A binder to this site on a gammaproteobacterial PPM-type phosphatase domain-containing protein faces mixed chemistry: strands that expose aromatic rings and backbone hydrogen-bonding groups, bordered by helices and loops rich in acidic residues. Covering that surface displaces water from polar groups, which then need new partners.

Target sequence: MLELTNVAAFTHSKSPEKTNEDFILLPSKIEGGYLFGVADGVGSYLGADFASKLAIKIFSKIQSIPNETEIDKILLNIRNKIGELDSINVDFFQAATTLTIGVVEDEGLHIIHVGDCRLYLKKEQKLLSLTKDHTQHQKLLDAGLYTERQLKKMSGKNVLVTALSKNINLEYQYSFHSVKDLVDEQGNILLYVMSDGAHEFWEKRPKFSLNTMNSPTAFSTSLQKRIEKNGPSDDYSLVSVKFKVKL

Starting nanobody (VHH): EVQLVESGGGLVQPGGSLRLSCAASGFTFSSYFMSWVRQAPGKGLEWIGRINPRGSTKYNPSLKSLVTISRDNSKNTLYLQMNSLRAEDTATYYCARISKHYTSGPNDGLDYWGQGTTVTVSS

Here is the predicted structure of the unmutated complex.
């Protein structure tokens, strides 16, 4: 029913002297669908690049569309393996990463999300975020304690409330989006998953030309150029996918 | 305008069984996690369980052996099957929708509620 028709991606360190602590999962075929995603290693801790790589490598081993029990087990396994990094280097005792995974099947999109990467759906000429950041500011906003204007004046914008790490209580979002909510009038589904070094630059000026917005390749190239011209603020990564819905 | 309408409540004898229904409209039902919650007279809300769009369930451990949640996405309907009912199962039963962005623990991110249907277990 769903056919993968286009893929584009980038993943780059902030600067040539720094290790890229993002790790991407290019779309790969599994039984019943496709799997893709991004992990963003938490750069304030040593071992972040090992953590992001482990998260993606473990999740990439799934053979079919996971149920919720399998998602729980996979995420616990990732957390435990990251926790074992201190056995190879004691300084990795706080290693941590985010993870945002999309699993596309004929009935829709499954999202497994921990942290502040974002998964977007292209809707008309805009990107609609299908995830919320797991940050202190987002938690306060959701609780109704502060407005966005009040939060702009406060520190802690990028402070994560959860991540994959032995030292952090794991909380994650699992959501499902029916194909009816995803497909455009042309029978296409366009999805973009971005680390914060990419989506920050998208959100500052969330607009490209019509042709760019309709092409994963053109979008990815244009966003990469925007980031590099303005000076990257963090490691920056994007995976974009286009599916055609066949009746 | 999201609407959730419960039905199927009533009087039932101890040991009996009852199936509640919840008709959903105003949103893409097949995209949402759904939940059942109950409130006994004079008591707080008690989470019963939830079901994802593909039919996978999680239950309150204290109720797991007594209830089964199911859904029919083609009919936009959520179900609660209850068996071996006891007097303490007398309550108003609510159908509720779970927000797609909820992340904290067991499914307490309920953004829309039905009016409830009352079940009375009495001999």
């Amino acid at each position: 029913m769903l056919e993968l028709t286009n893929v584009a991606a980038f993943t780059h360190s902030k600067s040539p002297e720094k290790t890229n602590e993002d790790f991407i999962l290019l779309p790969s075929k599994i039984e019943g669908g496709y799997l893709f995603g991004v992990a963003d290693g938490v750069g304030s801790y040593l071992g972040a690049d090992f953590a992001s790589k482990l998260a993606i490598k473990i999740f990439s081993k799934i053979q079919s569309i996971p149920n919720e029990t399998e998602i729980d087990k996979i995420l616990l396994n990732i957390r435990n393996k990251i926790g074992e990094l201190d056995s190879i280097n004691v300084d990795f005792f706080q290693a941590a990463t985010t993870l945002t995974i999309g699993v596309v099947e004929d009935e829709g999109l499954h999202i497994i999300h921990v942290g502040d990467c974002r998964l977007y759906l292209k809707k008309e000429q805009k990107l609609l975020s299908l995830t919320k950041d797991h940050t202190q500011h987002q938690k306060l906003l959701d609780a109704g304690l502060y407005t966005e204007r009040q939060l702009k004046k406060m520190s802690g914008k990028n402070v994560l409330v959860t991540a994959l790490s032995k030292n952090i209580n794991l909380e994650y979002q699992y959501s499902f989006h029916s194909v009816k909510d995803l497909v455009d009038e042309q029978g296409n589904i366009l999805l973009y998953v971005m680390s914060d070094g990419a989506h920050e630059f998208w959100e500052k000026r969330p607009k490209f030309s019509l042709n760019t917005m309709n092409s994963p390749t053109a979008f990815s190239t244009s966003l990469q150029k925007r980031i590099e011209k303005n000076g990257p603020s963090d490691d920056y990564s994007l995976v974009s996918v286009k599916f055609k819905v066949k009746l | 305008e999201v609407q959730l309408v419960e039905s199927g409540g009533g009087l039932v004898q101890p040991g009996g069984s009852l199936r509640l229904s919840c008709a959903a409209s105003g949103f893409t039902f097949s995209s949402y996690f759904m939940s059942w919650v109950r409130q006994a007279p004079g008591k707080g809300l008690e989470w019963i369980g939830r079901i994802n769009p593909r039919g996978s369930t999680k239950y309150n451990p204290s109720l797991k052996s007594l209830v089964t949640i199911s859904r029919d996405n083609s009919k936009n309907t959520l179900y609660l099957q209850m068996n071996s009912l006891r007097a303490e199962d007398t309550a108003t039963y609510y159908c509720a929708r779970i927000s797609k962005h909820y992340t904290s623990g067991p499914n307490d991110g309920l953004d829309y509620w039905g009016q409830g249907t009352t079940v009375t277990v009495s001999s």

Every structure and outcome here is computed, and none is measured. Numbering is sequential along each chain and follows no antibody scheme. Each round mutates the template, the best design so far, and is judged against it.

## Round 1: T103S

For the T103S variant, predicted affinity falls. The binder's Thr103, in CDR3, rests against target His134 and Tyr172, whereas serine yields no reliable pose. Serine keeps the hydroxyl, so the missing methyl group is the likely cause. The starting design remains the template.

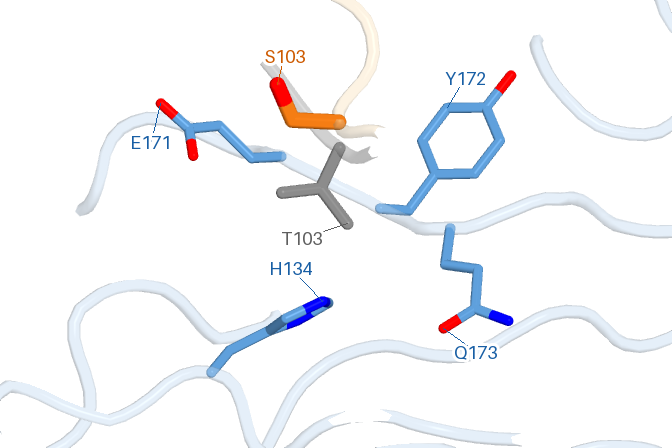
T103S near target His134 and Tyr172, with the old side chain gray, the new one orange and target residues blue. These views use one predicted model apiece and draw its polar contacts as dashes; the text follows the consensus of the predictions, so the two can differ.

## Round 2: P53F/K100H

The predicted binding outlook for P53F/K100H is positive. In CDR2, Phe53 keeps proline's contact with target Phe176 and adds His110. In CDR3, His100 retains lysine's contacts with target Gln173, Phe176 and His177 and adds Ser175.

Elsewhere, binder Thr103 trades target His134 for Glu171, and binder Asn52 and Arg54 stop packing against Glu68 and Phe176, respectively. Added ring packing plausibly outweighs these losses, though neither mutation can be credited alone. Both enter the template.

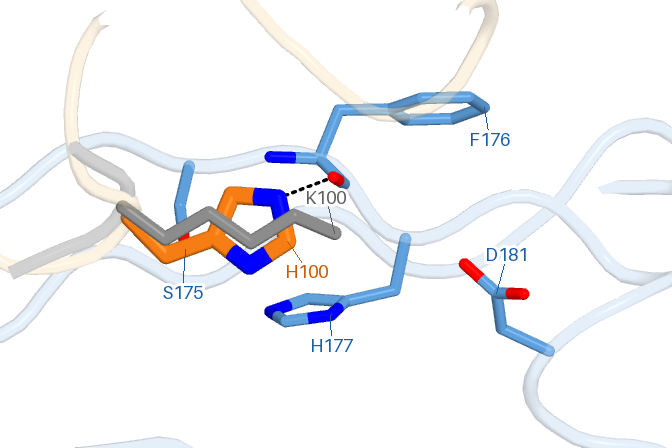
K100H beside target Ser175, Phe176, His177 and Asp181.

## Round 3: F33W/R54S

Modeling suggests that F33W/R54S greatly loosens binding. In the template, CDR1's Phe33 lies against target Glu68 and Tyr174, while CDR2's Arg54 forms salt bridges with target Glu105 and Glu107. The variant cannot be placed with confidence and is dropped. Extra bulk, lost charge or both could be responsible.

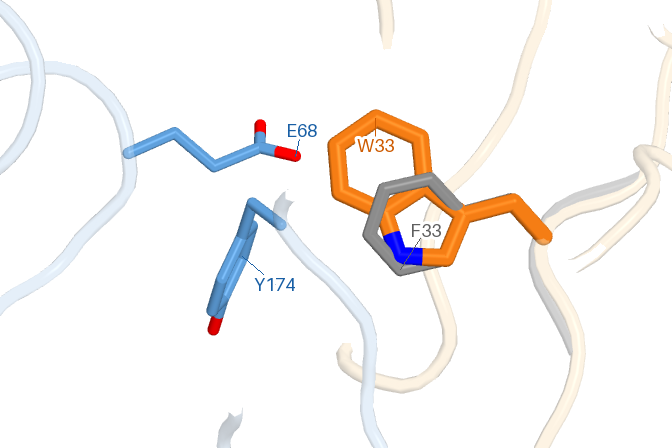
F33W laid onto the template's pose, near target Glu68 and Tyr174.

## Round 4: S30E

Were the binder to take on S30E, the expected result would be improved binding. Ser30 in CDR1 only grazes the target. Glutamate reaches farther, hydrogen-bonding to target Ser178, forming a salt bridge with Lys180 and packing against both. Its charge appears to suit this basic spot on a largely acidic site, and it is kept.

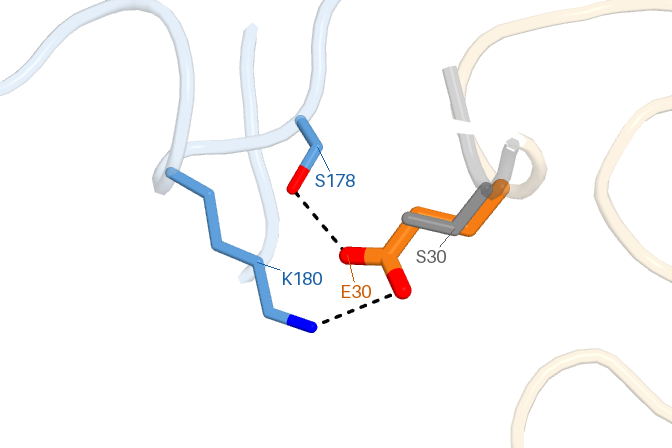
S30E beside target Ser178 and Lys180.

## Round 5: F53L

With F53L, predicted affinity falls sharply. The template's Phe53 sits against target His110, Tyr174 and Phe176, but leucine gives no dependable pose. Hydrophobicity alone seems insufficient among these rings, which may favor a broad, flat partner. Phe53 stays.

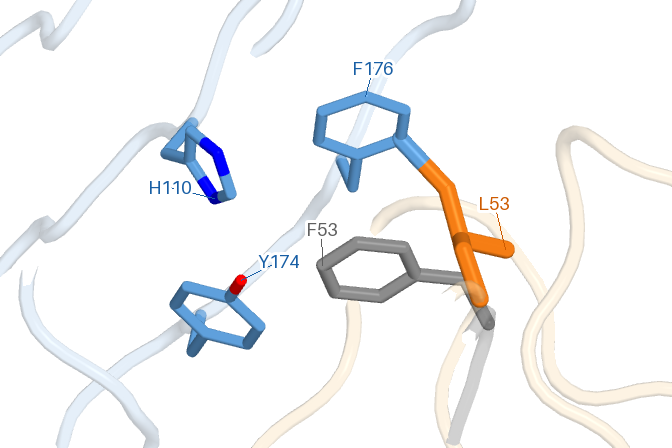
F53L among target His110, Tyr174 and Phe176.

## Round 6: R54Y

The computed binding outlook for R54Y is strongly negative. Tyrosine cannot reproduce the binder arginine's salt bridges to target Glu105 and Glu107, which probably explains why the pose becomes uncertain. Arg54 stays.

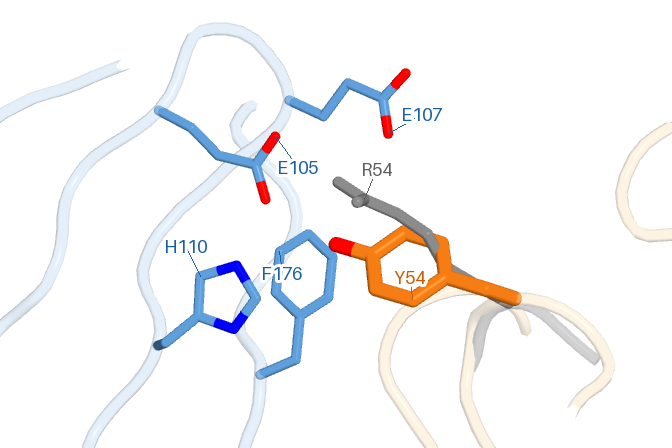
R54Y laid onto the template's pose, near target Glu105, Glu107, His110 and Phe176.

## Round 7: H100L

Modeling suggests that H100L weakens binding substantially. Binder His100 hydrogen-bonds through its backbone to target Gln173, bonds to the backbone of Phe176, and lies against Ser175 and His177. Leucine produces no convincing complex, perhaps because this strand needs a polar side chain alongside it. His100 stays.

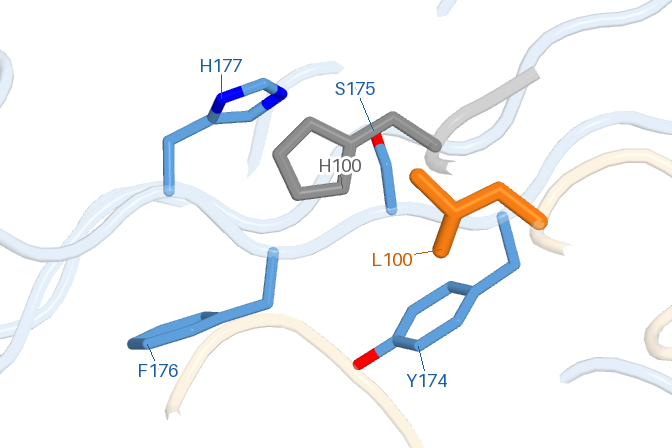
H100L alongside target Tyr174, Ser175, Phe176 and His177.

## Round 8: N107D

Adopting N107D would bring a large predicted loss of binding. Asn107 in CDR3 has no persistent target contact and the variant has no trustworthy pose, so contacts do not explain the result. The template is unchanged.

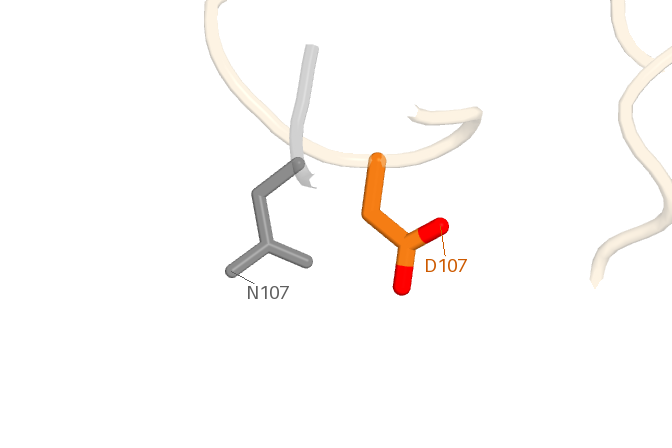
N107D laid onto the template's pose, with no target residue close enough to draw.

## Round 9: S56R

For the S56R variant, computed affinity drops steeply. Ser56 in CDR2 only brushes target Glu68, and arginine merely skims Asp106 and Glu107. Meanwhile, binder Phe33 loses its packing against target Glu68, and binder Phe53 loses Tyr174. Arginine seems to disturb the neighboring fit without gaining a salt bridge, and it is dropped.

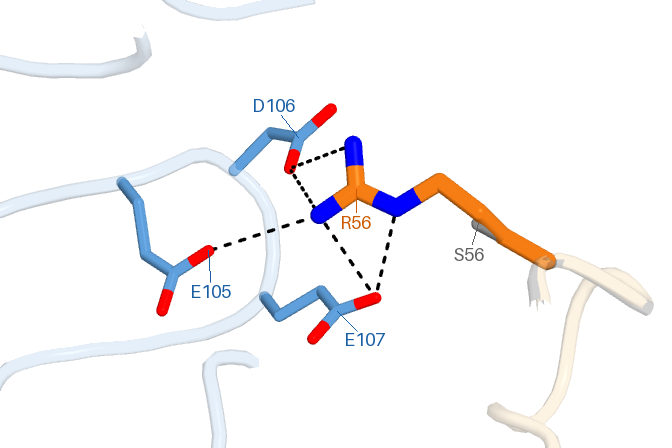
S56R near target Glu105, Asp106 and Glu107, with the old binder laid onto the new pose.

## Round 10: T103V

The modeled binding outlook for T103V is favorable. Binder Val103 keeps threonine's packing against target Glu171 and Tyr172 and regains His134. Valine replaces the hydroxyl with a methyl at similar size. Together with the serine result, this suggests that nonpolar packing matters here. Val103 joins the template.

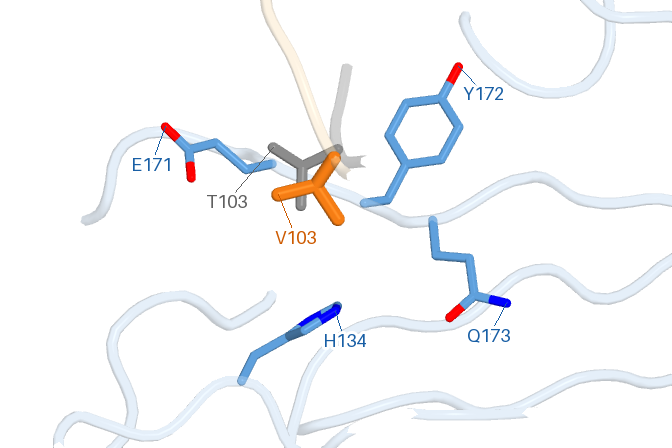
T103V beside target His134, Glu171 and Tyr172.

## Round 11: S31I

Modeling indicates that S31I loosens binding severely. Ser31 in CDR1 hydrogen-bonds to target Asp181 and the backbone of Ser178. Isoleucine gives no credible pose, presumably because it removes the hydroxyl and crowds these polar groups. Ser31 stays.

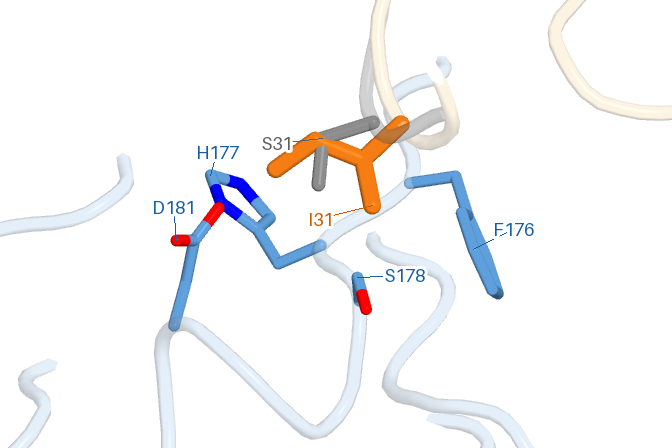
S31I laid onto the template's pose, near target Ser178 and Asp181.

## Round 12: H101F

Were the binder to take on H101F, binding would be expected to improve. Both rings at this CDR3 position lie against target Leu130, Thr131 and Lys132, so no new contact explains the gain. Phenylalanine may simply be easier to bury against their nonpolar portions. It is carried forward.

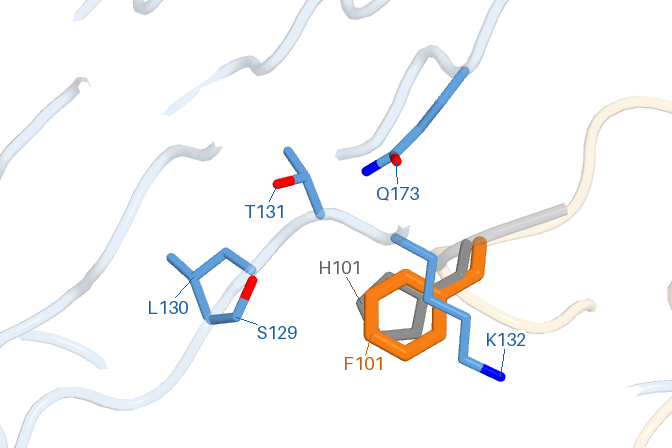
H101F beside target Leu130, Thr131 and Lys132.

## Round 13: Y102S

With Y102S, predicted affinity falls far below the template's. Tyr102 in CDR3 makes only glancing contact with target Tyr172 and Gln173, too little to explain why serine leaves the pose unresolved. The ring might support the loop's shape, and it stays.

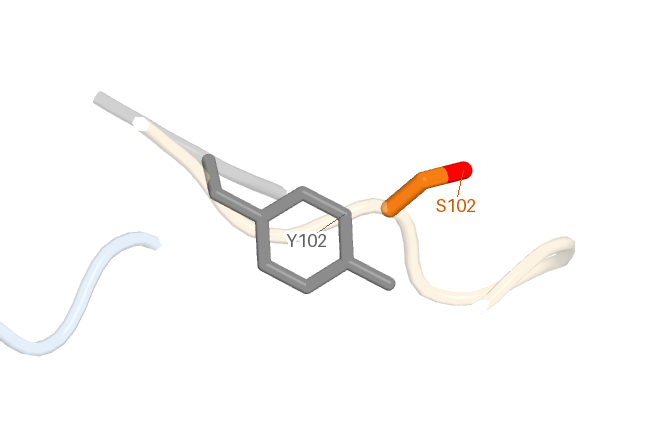
Y102S laid onto the template's pose, with no target residue near enough to show.

## Round 14: R54S

The predicted binding outlook for R54S is very poor. Serine lacks the charge and reach that link binder Arg54 to target Glu105 and Glu107, and no reliable pose emerges. This mutation alone could account for round 3, leaving the effect of F33W unknown. Arg54 is retained.

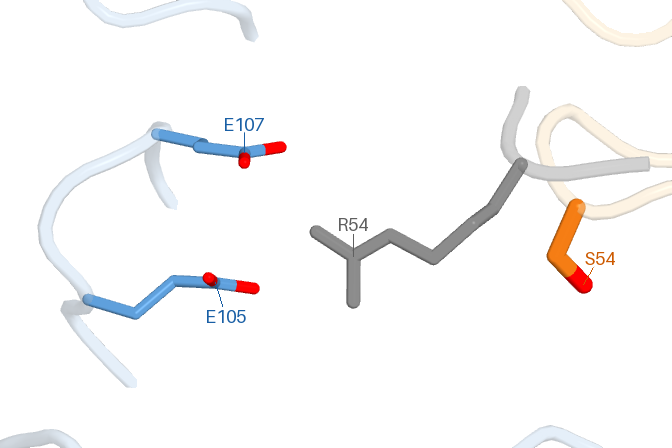
R54S beside target Glu105 and Glu107.

## Round 15: R50Y

Modeling suggests that R50Y greatly weakens binding. Arg50 in CDR2 forms a salt bridge with target Glu68, while the tyrosine variant cannot be placed reliably. Losing that charge pair is the likely cause, though the ring may also fit poorly. Arg50 stays.

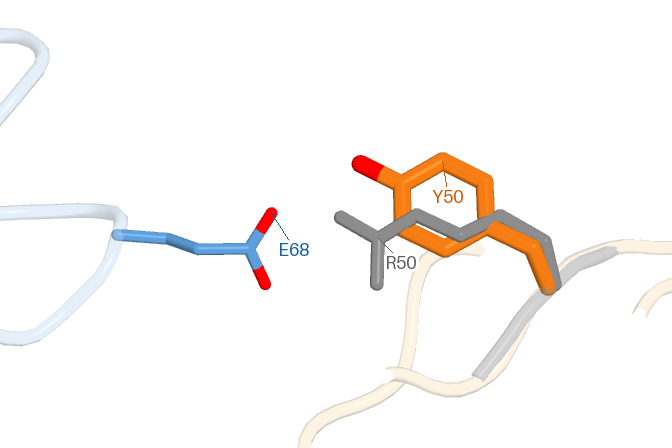
R50Y laid onto the template's pose, near target Glu68.

## Round 16: S31N/V103L

Taking on S31N/V103L would cause a large computed loss of binding. Binder Ser31 hydrogen-bonds to target Ser178 and Asp181, and binder Val103 nestles against His134 and Tyr172. The variant's placement is uncertain. Either larger side chain might overfill its space, but their effects cannot be separated. Neither is kept.

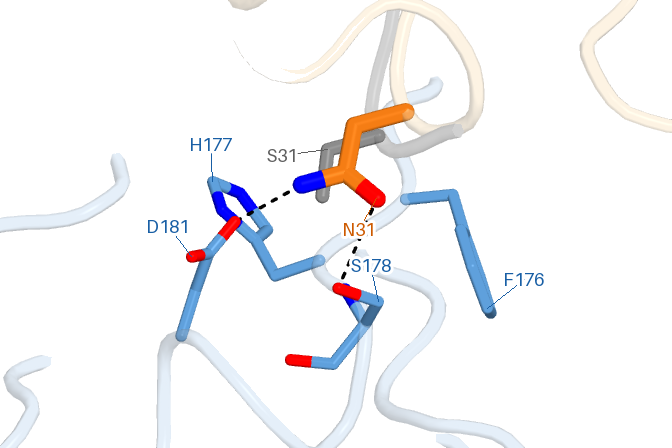
S31N beside target Phe176, His177, Ser178 and Asp181.

## Round 17: F53Y/R54Y

For F53Y/R54Y, predicted affinity falls sharply. In the template, Phe53 meets target His110, Tyr174 and Phe176, and its neighbor Arg54 pairs with target Glu105 and Glu107. The variant has no dependable pose and is dropped. R54Y is very damaging alone, so this says little about tyrosine at binder position 53.

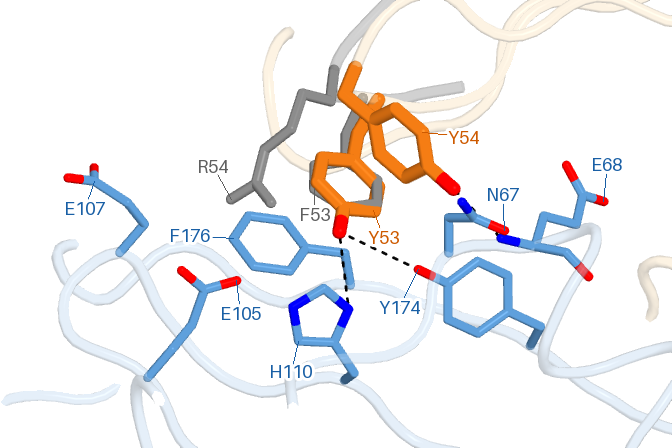
F53Y/R54Y near target Glu105, Glu107, His110, Tyr174 and Phe176.

## The resulting design

The best design is the round 12 template, S30E/P53F/K100H/H101F/T103V. It is predicted to bind far better than the starting nanobody, with a confidently modeled interface.

Final sequence: EVQLVESGGGLVQPGGSLRLSCAASGFTFESYFMSWVRQAPGKGLEWIGRINFRGSTKYNPSLKSLVTISRDNSKNTLYLQMNSLRAEDTATYYCARISHFYVSGPNDGLDYWGQGTTVTVSS

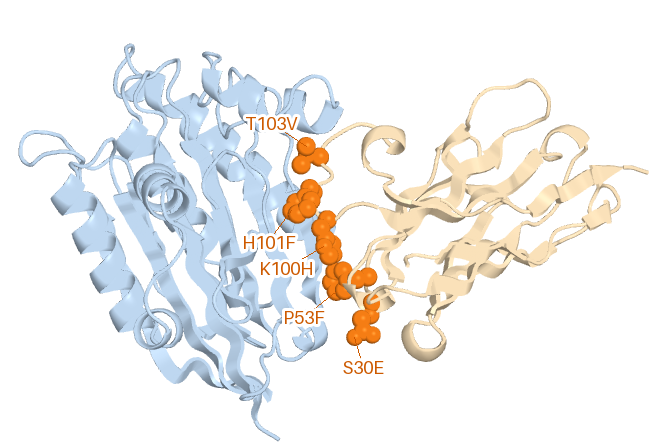
The final complex, with the target pale blue, the binder pale orange and side chains that differ from the start as orange spheres.

## What this target wants

The predictions favor charges placed directly opposite their partners: binder Arg50 at target Glu68, Arg54 at Glu105 and Glu107, and Glu30 at Lys180. For packing, they favor a phenyl ring at binder position 53 against target His110, Tyr174 and Phe176, another at 101 against the Leu130 to Lys132 loop, and a compact, nonpolar valine at 103 against His134 and Tyr172.

They also favor polar side chains where the binder meets target backbone, with a small serine at 31 and histidine over leucine at 100. Binder Thr28 contacts target Asp181, and binder Phe33 and Asn52 contact Glu68, but none of these is tested alone.

The predictions argue against replacing either arginine with a neutral residue, putting aliphatic side chains at 31 or 100, using leucine at 53, or shrinking 103 to serine. Sparse contact does not make a binder position safe to change, since S56R, Y102S and N107D each carry a large predicted cost.